# Designing a minibinder for an AlpA family phage regulatory protein

Target, an AlpA family phage regulatory protein from Enterobacterales: MAVVDKKSLEYIPNIDRMIREKECRELTTLANRTFWKLEKEGKFPERIKIGATAVTYHLSEMQAWIRGKWN

Starting design, an 80-residue minibinder: SRLNRLELQALAIALRVYKEAEPGADPSRDVSEVYTFPKDGKRYFIIIFVWRGIQYGWVIEADKKGNVRAVSKEPLLIRN

In silico complex, binder last:
Amino acid sequence: MAVVDKKSLEYIPNIDRMIREKECRELTTLANRTFWKLEKEGKFPERIKIGATAVTYHLSEMQAWIRGKWN
Amino acid sequence: SRLNRLELQALAIALRVYKEAEPGADPSRDVSEVYTFPKDGKRYFIIIFVWRGIQYGWVIEADKKGNVRAVSKEPLLIRN
Repeated sequence: MAVVDKKSLEYIPNIDRMIREKECRELTTLANRTFWKLEKEGKFPERIKIGATAVTYHLSEMQAWIRGKWN
Repeated sequence: SRLNRLELQALAIALRVYKEAEPGADPSRDVSEVYTFPKDGKRYFIIIFVWRGIQYGWVIEADKKGNVRAVSKEPLLIRN
């Protein structure tokens, strides 16, 4: 079984990470209902569901939205 | 979008492989992180599960035609 240092993943070109709703709240300082409403209006990055209960977002899209550069 | 579809397919494969390796695990609860990157015209995902305090990663490959497969049946052991 190969062993990988998690920090080594940061050197992969163009790598992105998917974040859960808690991290989304921390980064944006918004409540869930707020960014869900913005998504419904087409003004927020699209959620990605894992299974029945987990919601994720692309970190790169979230960072672009925070900086006012997401379209 | 097409990326969302490929990501869902990759997660489904990783969940299945994980459940076969660790019967009794709850893959939807155990997913901790997902990484994705393009390489050589394909897209890769590294799906990290935590089971009993140990981080396991599966590498999933998606080609341009939308074919999705696990690169290996054996997980990576992920360390902080």

The site has three parts. The binder's strand 5 pairs with the target's N-terminal segment, from Ala2 to Lys6. Its strand 1 pairs with target Asp16 and Met18, laying aromatic side chains against target Leu9, Ile12 and Ile15. Its helix 1 covers target Met18, Ile48 and Ile50 and reaches the polar Glu46 and His58. All structures and binding effects here are computed predictions, not measurements.

## Trial 1: T36S

Is T36S, in strand 1, likely to hurt the interaction with the target? No, it is predicted to help, and it is carried forward.

Serine lacks threonine's methyl group but makes the same backbone hydrogen bond with target Asp16. Elsewhere, binder Asn4 gains a hydrogen bond to target His58, and binder Leu8 settles against target Ile48. The contact at position 36 itself does not explain the improvement.

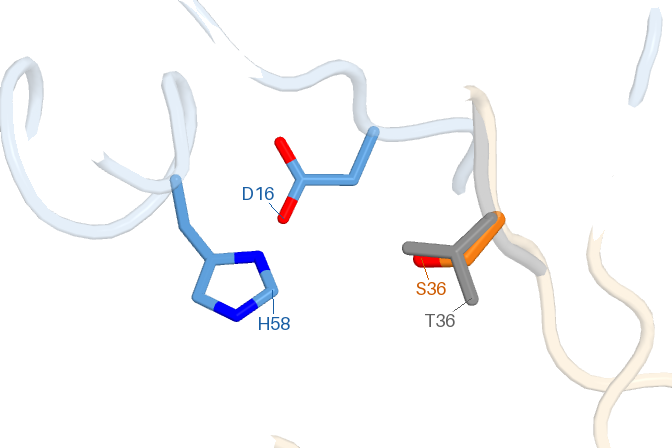
T36S near target Asp16 and His58, with the old side chain in gray, the new one in orange and target residues in blue. Here and below, any dashes link polar atoms that lie close in one sampled model; the description keeps to bonds found in a majority of the models.

## Trial 2: E7L

Does E7L, in helix 1, hurt binding? No, predicted binding improves, and E7L/T36S becomes the best design so far.

Binder Glu7 lies against target Met18 and hydrogen bonds to target His58. Leucine gives up that bond, keeps Met18 and reaches target Ile48. Binder Leu8 loses its contact with Ile48, while binder Ser28 meets target Ala52. A nonpolar side chain probably suits the space between methionine and isoleucine better than a carboxylate, which is costly to shield from water.

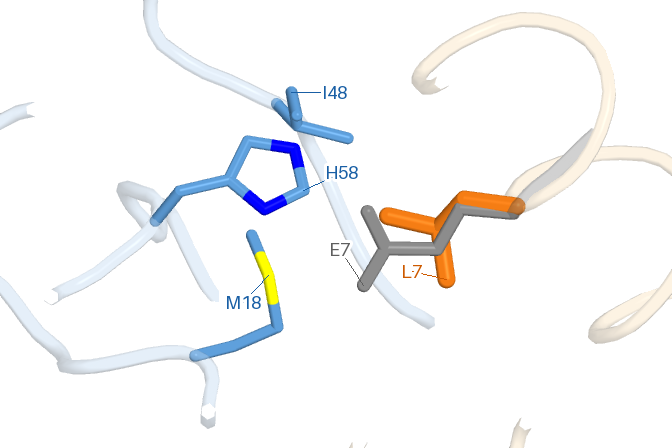
E7L with target Met18, Ile48 and His58.

## Trial 3: S36T

Does restoring threonine with S36T leave binding unchanged? Yes, the prediction is about the same, and Ser36 stays.

Both residues make the backbone hydrogen bond with target Asp16. The advantage of serine in trial 1 does not reappear with Leu7 in the binder, so it may depend on the surrounding sequence.

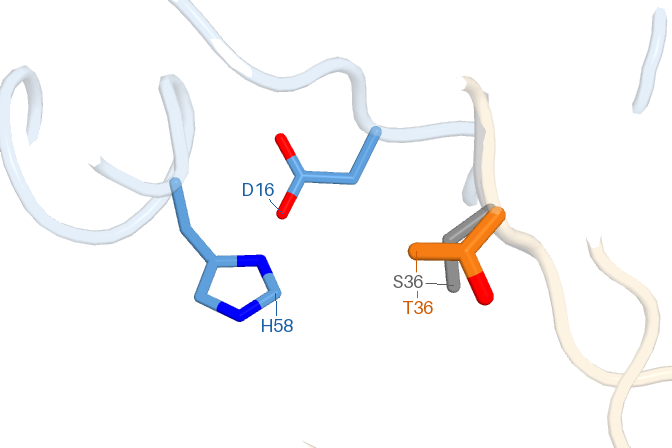
S36T with target Asp16 and His58.

## Trial 4: V34I

Does V34I, in strand 1, outperform the best design so far? No, the two are predicted to bind alike, and Val34 is kept.

Isoleucine preserves the backbone pairing and packing with target Met18, and its extra carbon brings it to target Ile50. However, binder Leu7, Ser28 and Val31 lose their contacts with target Ile48, Ala52 and Ile50, respectively. The gain and the losses may cancel.

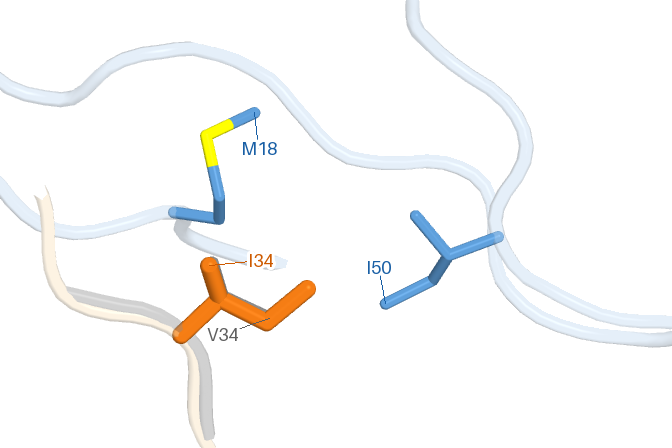
V34I beside target Met18 and Ile50.

## Trial 5: L8F

Is L8F, in helix 1, likely to weaken the interaction? No, the modelled interaction stays about the same, so Leu8 remains.

Leucine only grazes target Ile48 and Lys49. The larger phenylalanine rests against Ile48, but binder Asn4 and Leu7 both lose their packing there. The ring seems to take over a surface that its neighbors already cover.

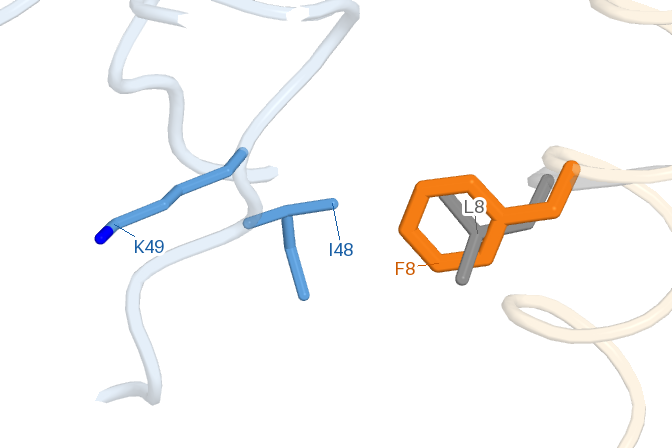
L8F beside target Ile48 and Lys49.

## Trial 6: P38A

Does P38A, in strand 1, hurt binding? No, predicted binding is essentially unchanged, and the mutation is set aside.

Proline touches target Asn14, whereas alanine makes no lasting contact with the target. That packing against a polar loop residue appears to contribute little.

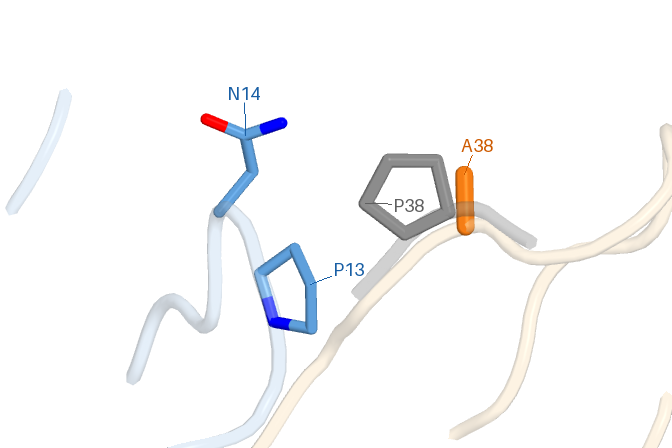
P38A near target Pro13 and Asn14.

## Trial 7: I78E

Does I78E, in strand 5, leave binding unchanged? No, predicted binding falls sharply, and Ile78 stays.

Isoleucine sits against target Val4 and Lys6. Glutamate still touches Lys6, but loses Val4 and brings a negative charge close to target Asp5. Binder Leu77 also loses its backbone bond with target Ala2, binder Gln55 its bond to Lys6, and binder Pro75 its contact with target Met1, although binder Leu76 now touches Ala2. Charge repulsion and lost nonpolar packing probably combine to unsettle the strand pairing.

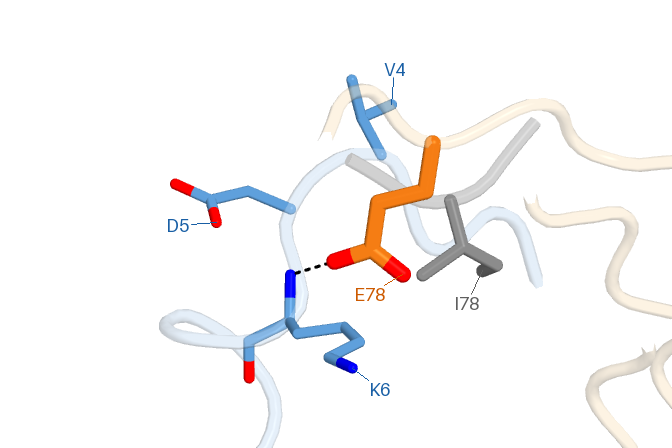
I78E with target Val4, Asp5 and Lys6.

## Trial 8: F37W

Does F37W, in strand 1, bind better than the best design so far? No, they perform alike in the prediction, and Phe37 is retained.

Either ring lies against target Ile12 and Ile15. Binder Tyr35 picks up a contact with target Lys6, without evident benefit. Phenylalanine seems large enough for this nonpolar patch already.

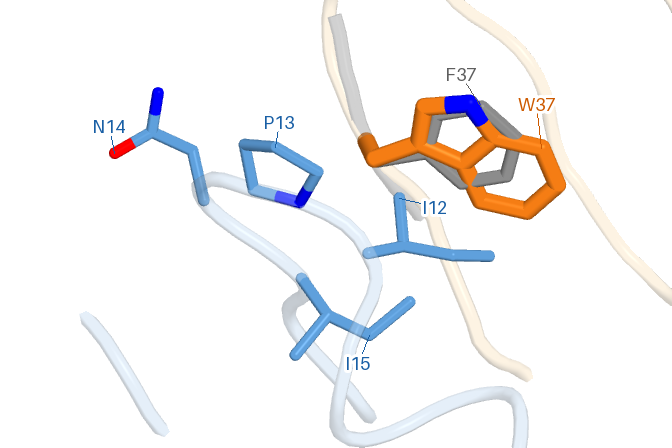
F37W with target Ile12, Pro13, Asn14 and Ile15.

## Trial 9: N4Y

Is N4Y, in helix 1, likely to hurt the interaction? Yes, it is predicted to hurt a great deal, and Asn4 is kept.

Asparagine touches target Ile48 and hydrogen bonds to target His58. Tyrosine keeps only the Ile48 contact. Farther away, binder Ser28 parts from target Ala52, and binder Pro75 from target Met1. The position probably needs a short polar group to meet the histidine, and a bulky ring may also shift how the binder sits.

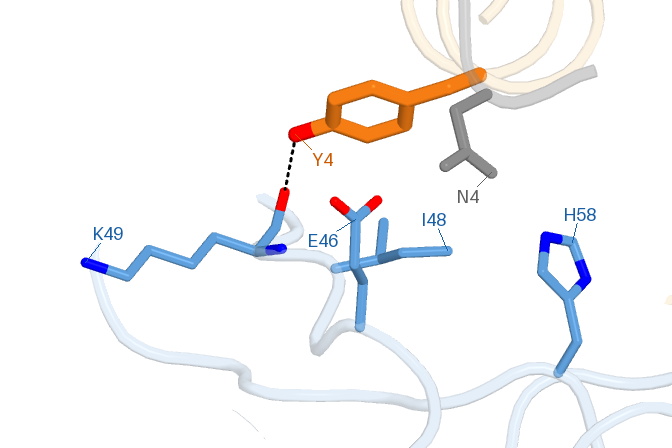
N4Y with target Glu46, Ile48, Lys49 and His58.

## Trial 10: P38R

Does P38R, in strand 1, weaken binding? No, computed binding is about level, and Pro38 stays.

Like alanine, arginine loses the contact with target Asn14 and finds no steady replacement. Since a small side chain and a long charged one fare alike, this position seems to matter little to the interface.

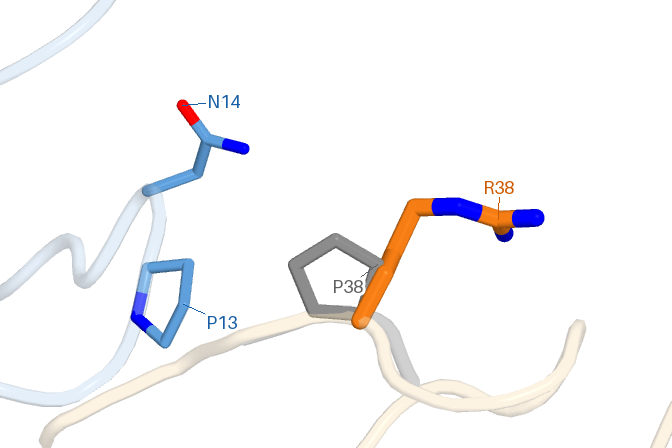
P38R near target Pro13 and Asn14.

## Trial 11: L15K

Does L15K, in helix 1, leave binding unchanged? No, predicted binding goes up, making E7L/L15K/T36S the best design so far.

Binder Leu15 has no stable contact with the target. Lysine reaches the backbone of target Ile50 and forms a hydrogen bond. Its long, flexible chain ends in an amino group well suited to a backbone carbonyl, so the gain plausibly comes from tying the helix to this target loop.

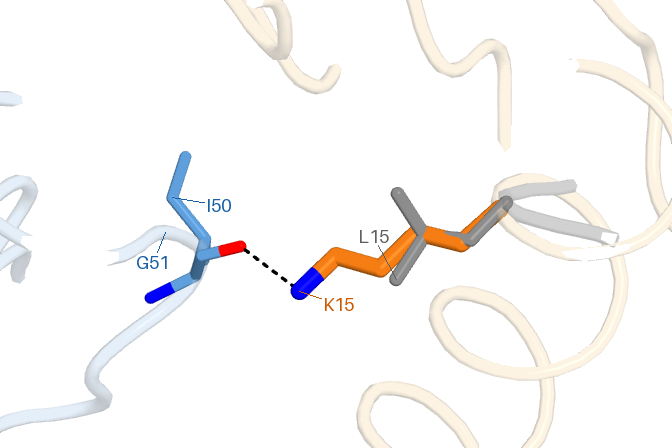
L15K beside target Ile50 and Gly51.

## Trial 12: E74L

Does E74L, in a binder loop, outperform the best design so far? No, it is predicted to bind less well, and Glu74 remains.

Neither side chain contacts the target steadily. Even so, binder Glu33 loses its packing against target Lys6, binder Gln55 its hydrogen bond to the same lysine, and binder Leu77 its contact with target Met1. The effect looks indirect, perhaps passing through the loop that leads into strand 5, but the contacts do not establish a cause.

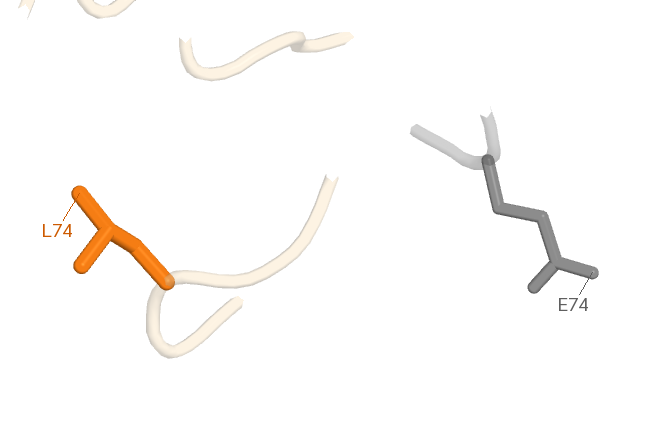
E74L, with the old binder laid onto the new pose and no target residue close enough to draw.

## Trial 13: N4D

Is N4D, in helix 1, likely to harm the interaction? No, it is expected to stay about the same, and Asn4 is retained.

Aspartate keeps the packing against target Ile48 and the hydrogen bond to target His58. It loses asparagine's bond to target Glu46 and places a like charge nearby, apparently at little cost. Set beside N4Y, this suggests that compact size and the His58 bond matter more than the Glu46 bond.

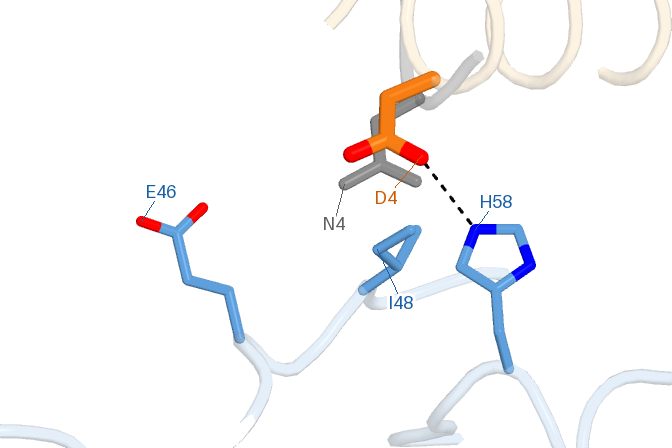
N4D with target Glu46, Ile48 and His58.

## Trial 14: L8M

Does L8M, in helix 1, hurt binding? No, predicted binding hardly moves, and Leu8 stays.

Leucine brushes target Ile48, and methionine makes similarly glancing contact with target Ile48 and Lys49. As with phenylalanine, a different nonpolar side chain seems to add little at this edge of the interface.

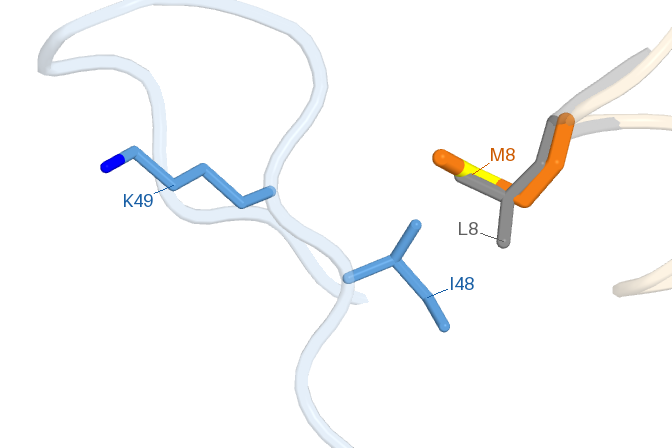
L8M beside target Ile48 and Lys49.

## Trial 15: V31Y

Does V31Y, in the loop before strand 1, leave binding unchanged? No, predicted binding goes down, and Val31 is kept.

Valine nestles against target Ile50 and makes a backbone hydrogen bond to target Arg20. Tyrosine spreads across target Arg20, Ile50 and Ala54, but that bond disappears, as does the one from binder Lys15 to the Ile50 backbone. The wider packing probably comes at the expense of the geometry these bonds need.

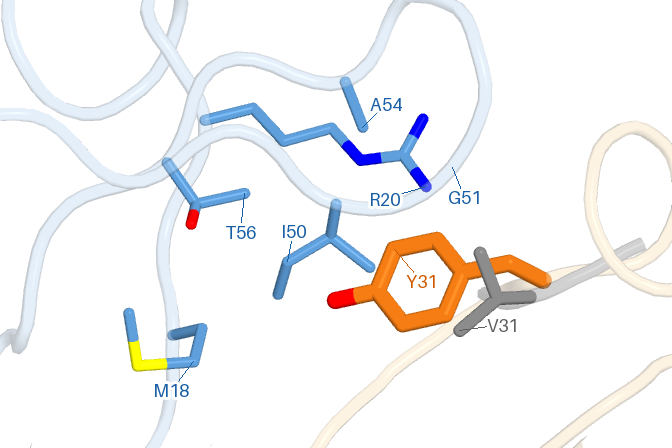
V31Y with target Met18, Arg20, Ile50, Gly51, Ala54 and Thr56.

## Trial 16: F37Y

Does F37Y, in strand 1, improve on the best design so far? No, their predicted binding is similar, so Phe37 remains.

Tyrosine covers target Ile12 and Ile15 as phenylalanine does, and its hydroxyl finds no new partner. Together with F37W, this suggests that the patch accepts any of the three aromatic rings.

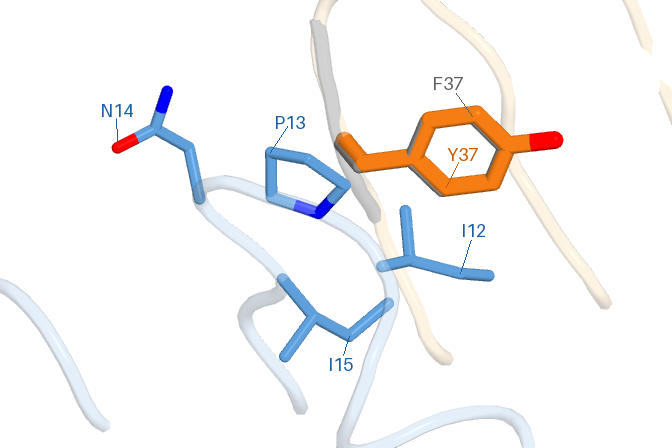
F37Y with target Ile12, Pro13, Asn14 and Ile15.

## Trial 17: V31K

Is the loop mutation V31K likely to hurt the interaction? Yes, the modelled interaction is weaker, and Val31 stays.

Lysine holds no steady target contact, giving up both the packing against target Ile50 and the backbone bond to target Arg20. Binder Lys15 again loses its bond to Ile50, while binder Ser28 and Glu33 lose their packing against target Ala52 and Lys6, respectively. Tyrosine and lysine disrupt the same hydrogen bonds despite their different chemistry, which points to valine's compact shape as the useful feature.

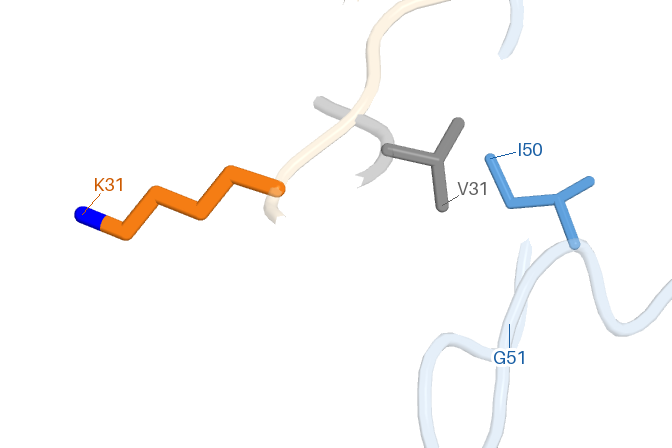
V31K near target Ile50 and Gly51.

## Trial 18: S36T

Does S36T hurt binding now that the binder carries Lys15? No, predicted binding is essentially unchanged, and Ser36 is kept.

The backbone bond with target Asp16 persists, and binder Val34 gains a contact with target Ile50. As in trial 3, position 36 seems to act mainly through its backbone, which either residue supplies.

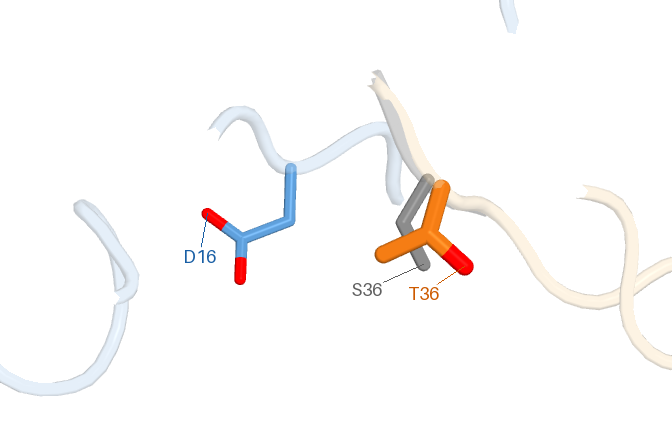
S36T beside target Asp16.

## What this target wants from a binder

The best design overall is E7L/L15K/T36S: SRLNRLLLQALAIAKRVYKEAEPGADPSRDVSEVYSFPKDGKRYFIIIFVWRGIQYGWVIEADKKGNVRAVSKEPLLIRN

It is predicted to bind far better than the starting design, and its interface is modelled with confidence.

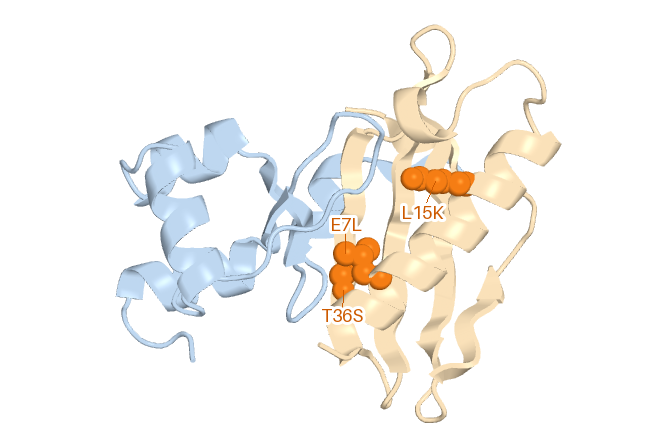
The final complex, with the target in pale blue, the binder in pale orange and side chains that differ from the start as orange spheres.

The predictions favor a binder that pairs with both target strand segments. Binder Leu77 and Arg79 bond to the backbone of the target's N-terminal segment, and between them a nonpolar Ile78 covers target Val4. Binder positions 34 and 36 pair with target Met18 and Asp16, accepting valine or isoleucine at 34 and, in the improved designs, serine or threonine at 36. Binder Tyr35 and an aromatic residue at 37 cover the neighboring nonpolar patch.

Along helix 1, the predictions favor a short polar residue at 4 for target His58, leucine at 7 for target Met18 and Ile48, and lysine at 15 for the backbone of target Ile50. Binder Leu11 and a compact valine at loop position 31 rest against that same isoleucine. Binder positions 8 and 38 tolerate the substitutions tried.

The changes to avoid in the binder are a negative charge at 78 and a bulky ring at 4, which bring the largest predicted losses, followed by large or long side chains at 31. Glu74 is also better kept than exchanged for leucine, even though it makes no steady contact with the target.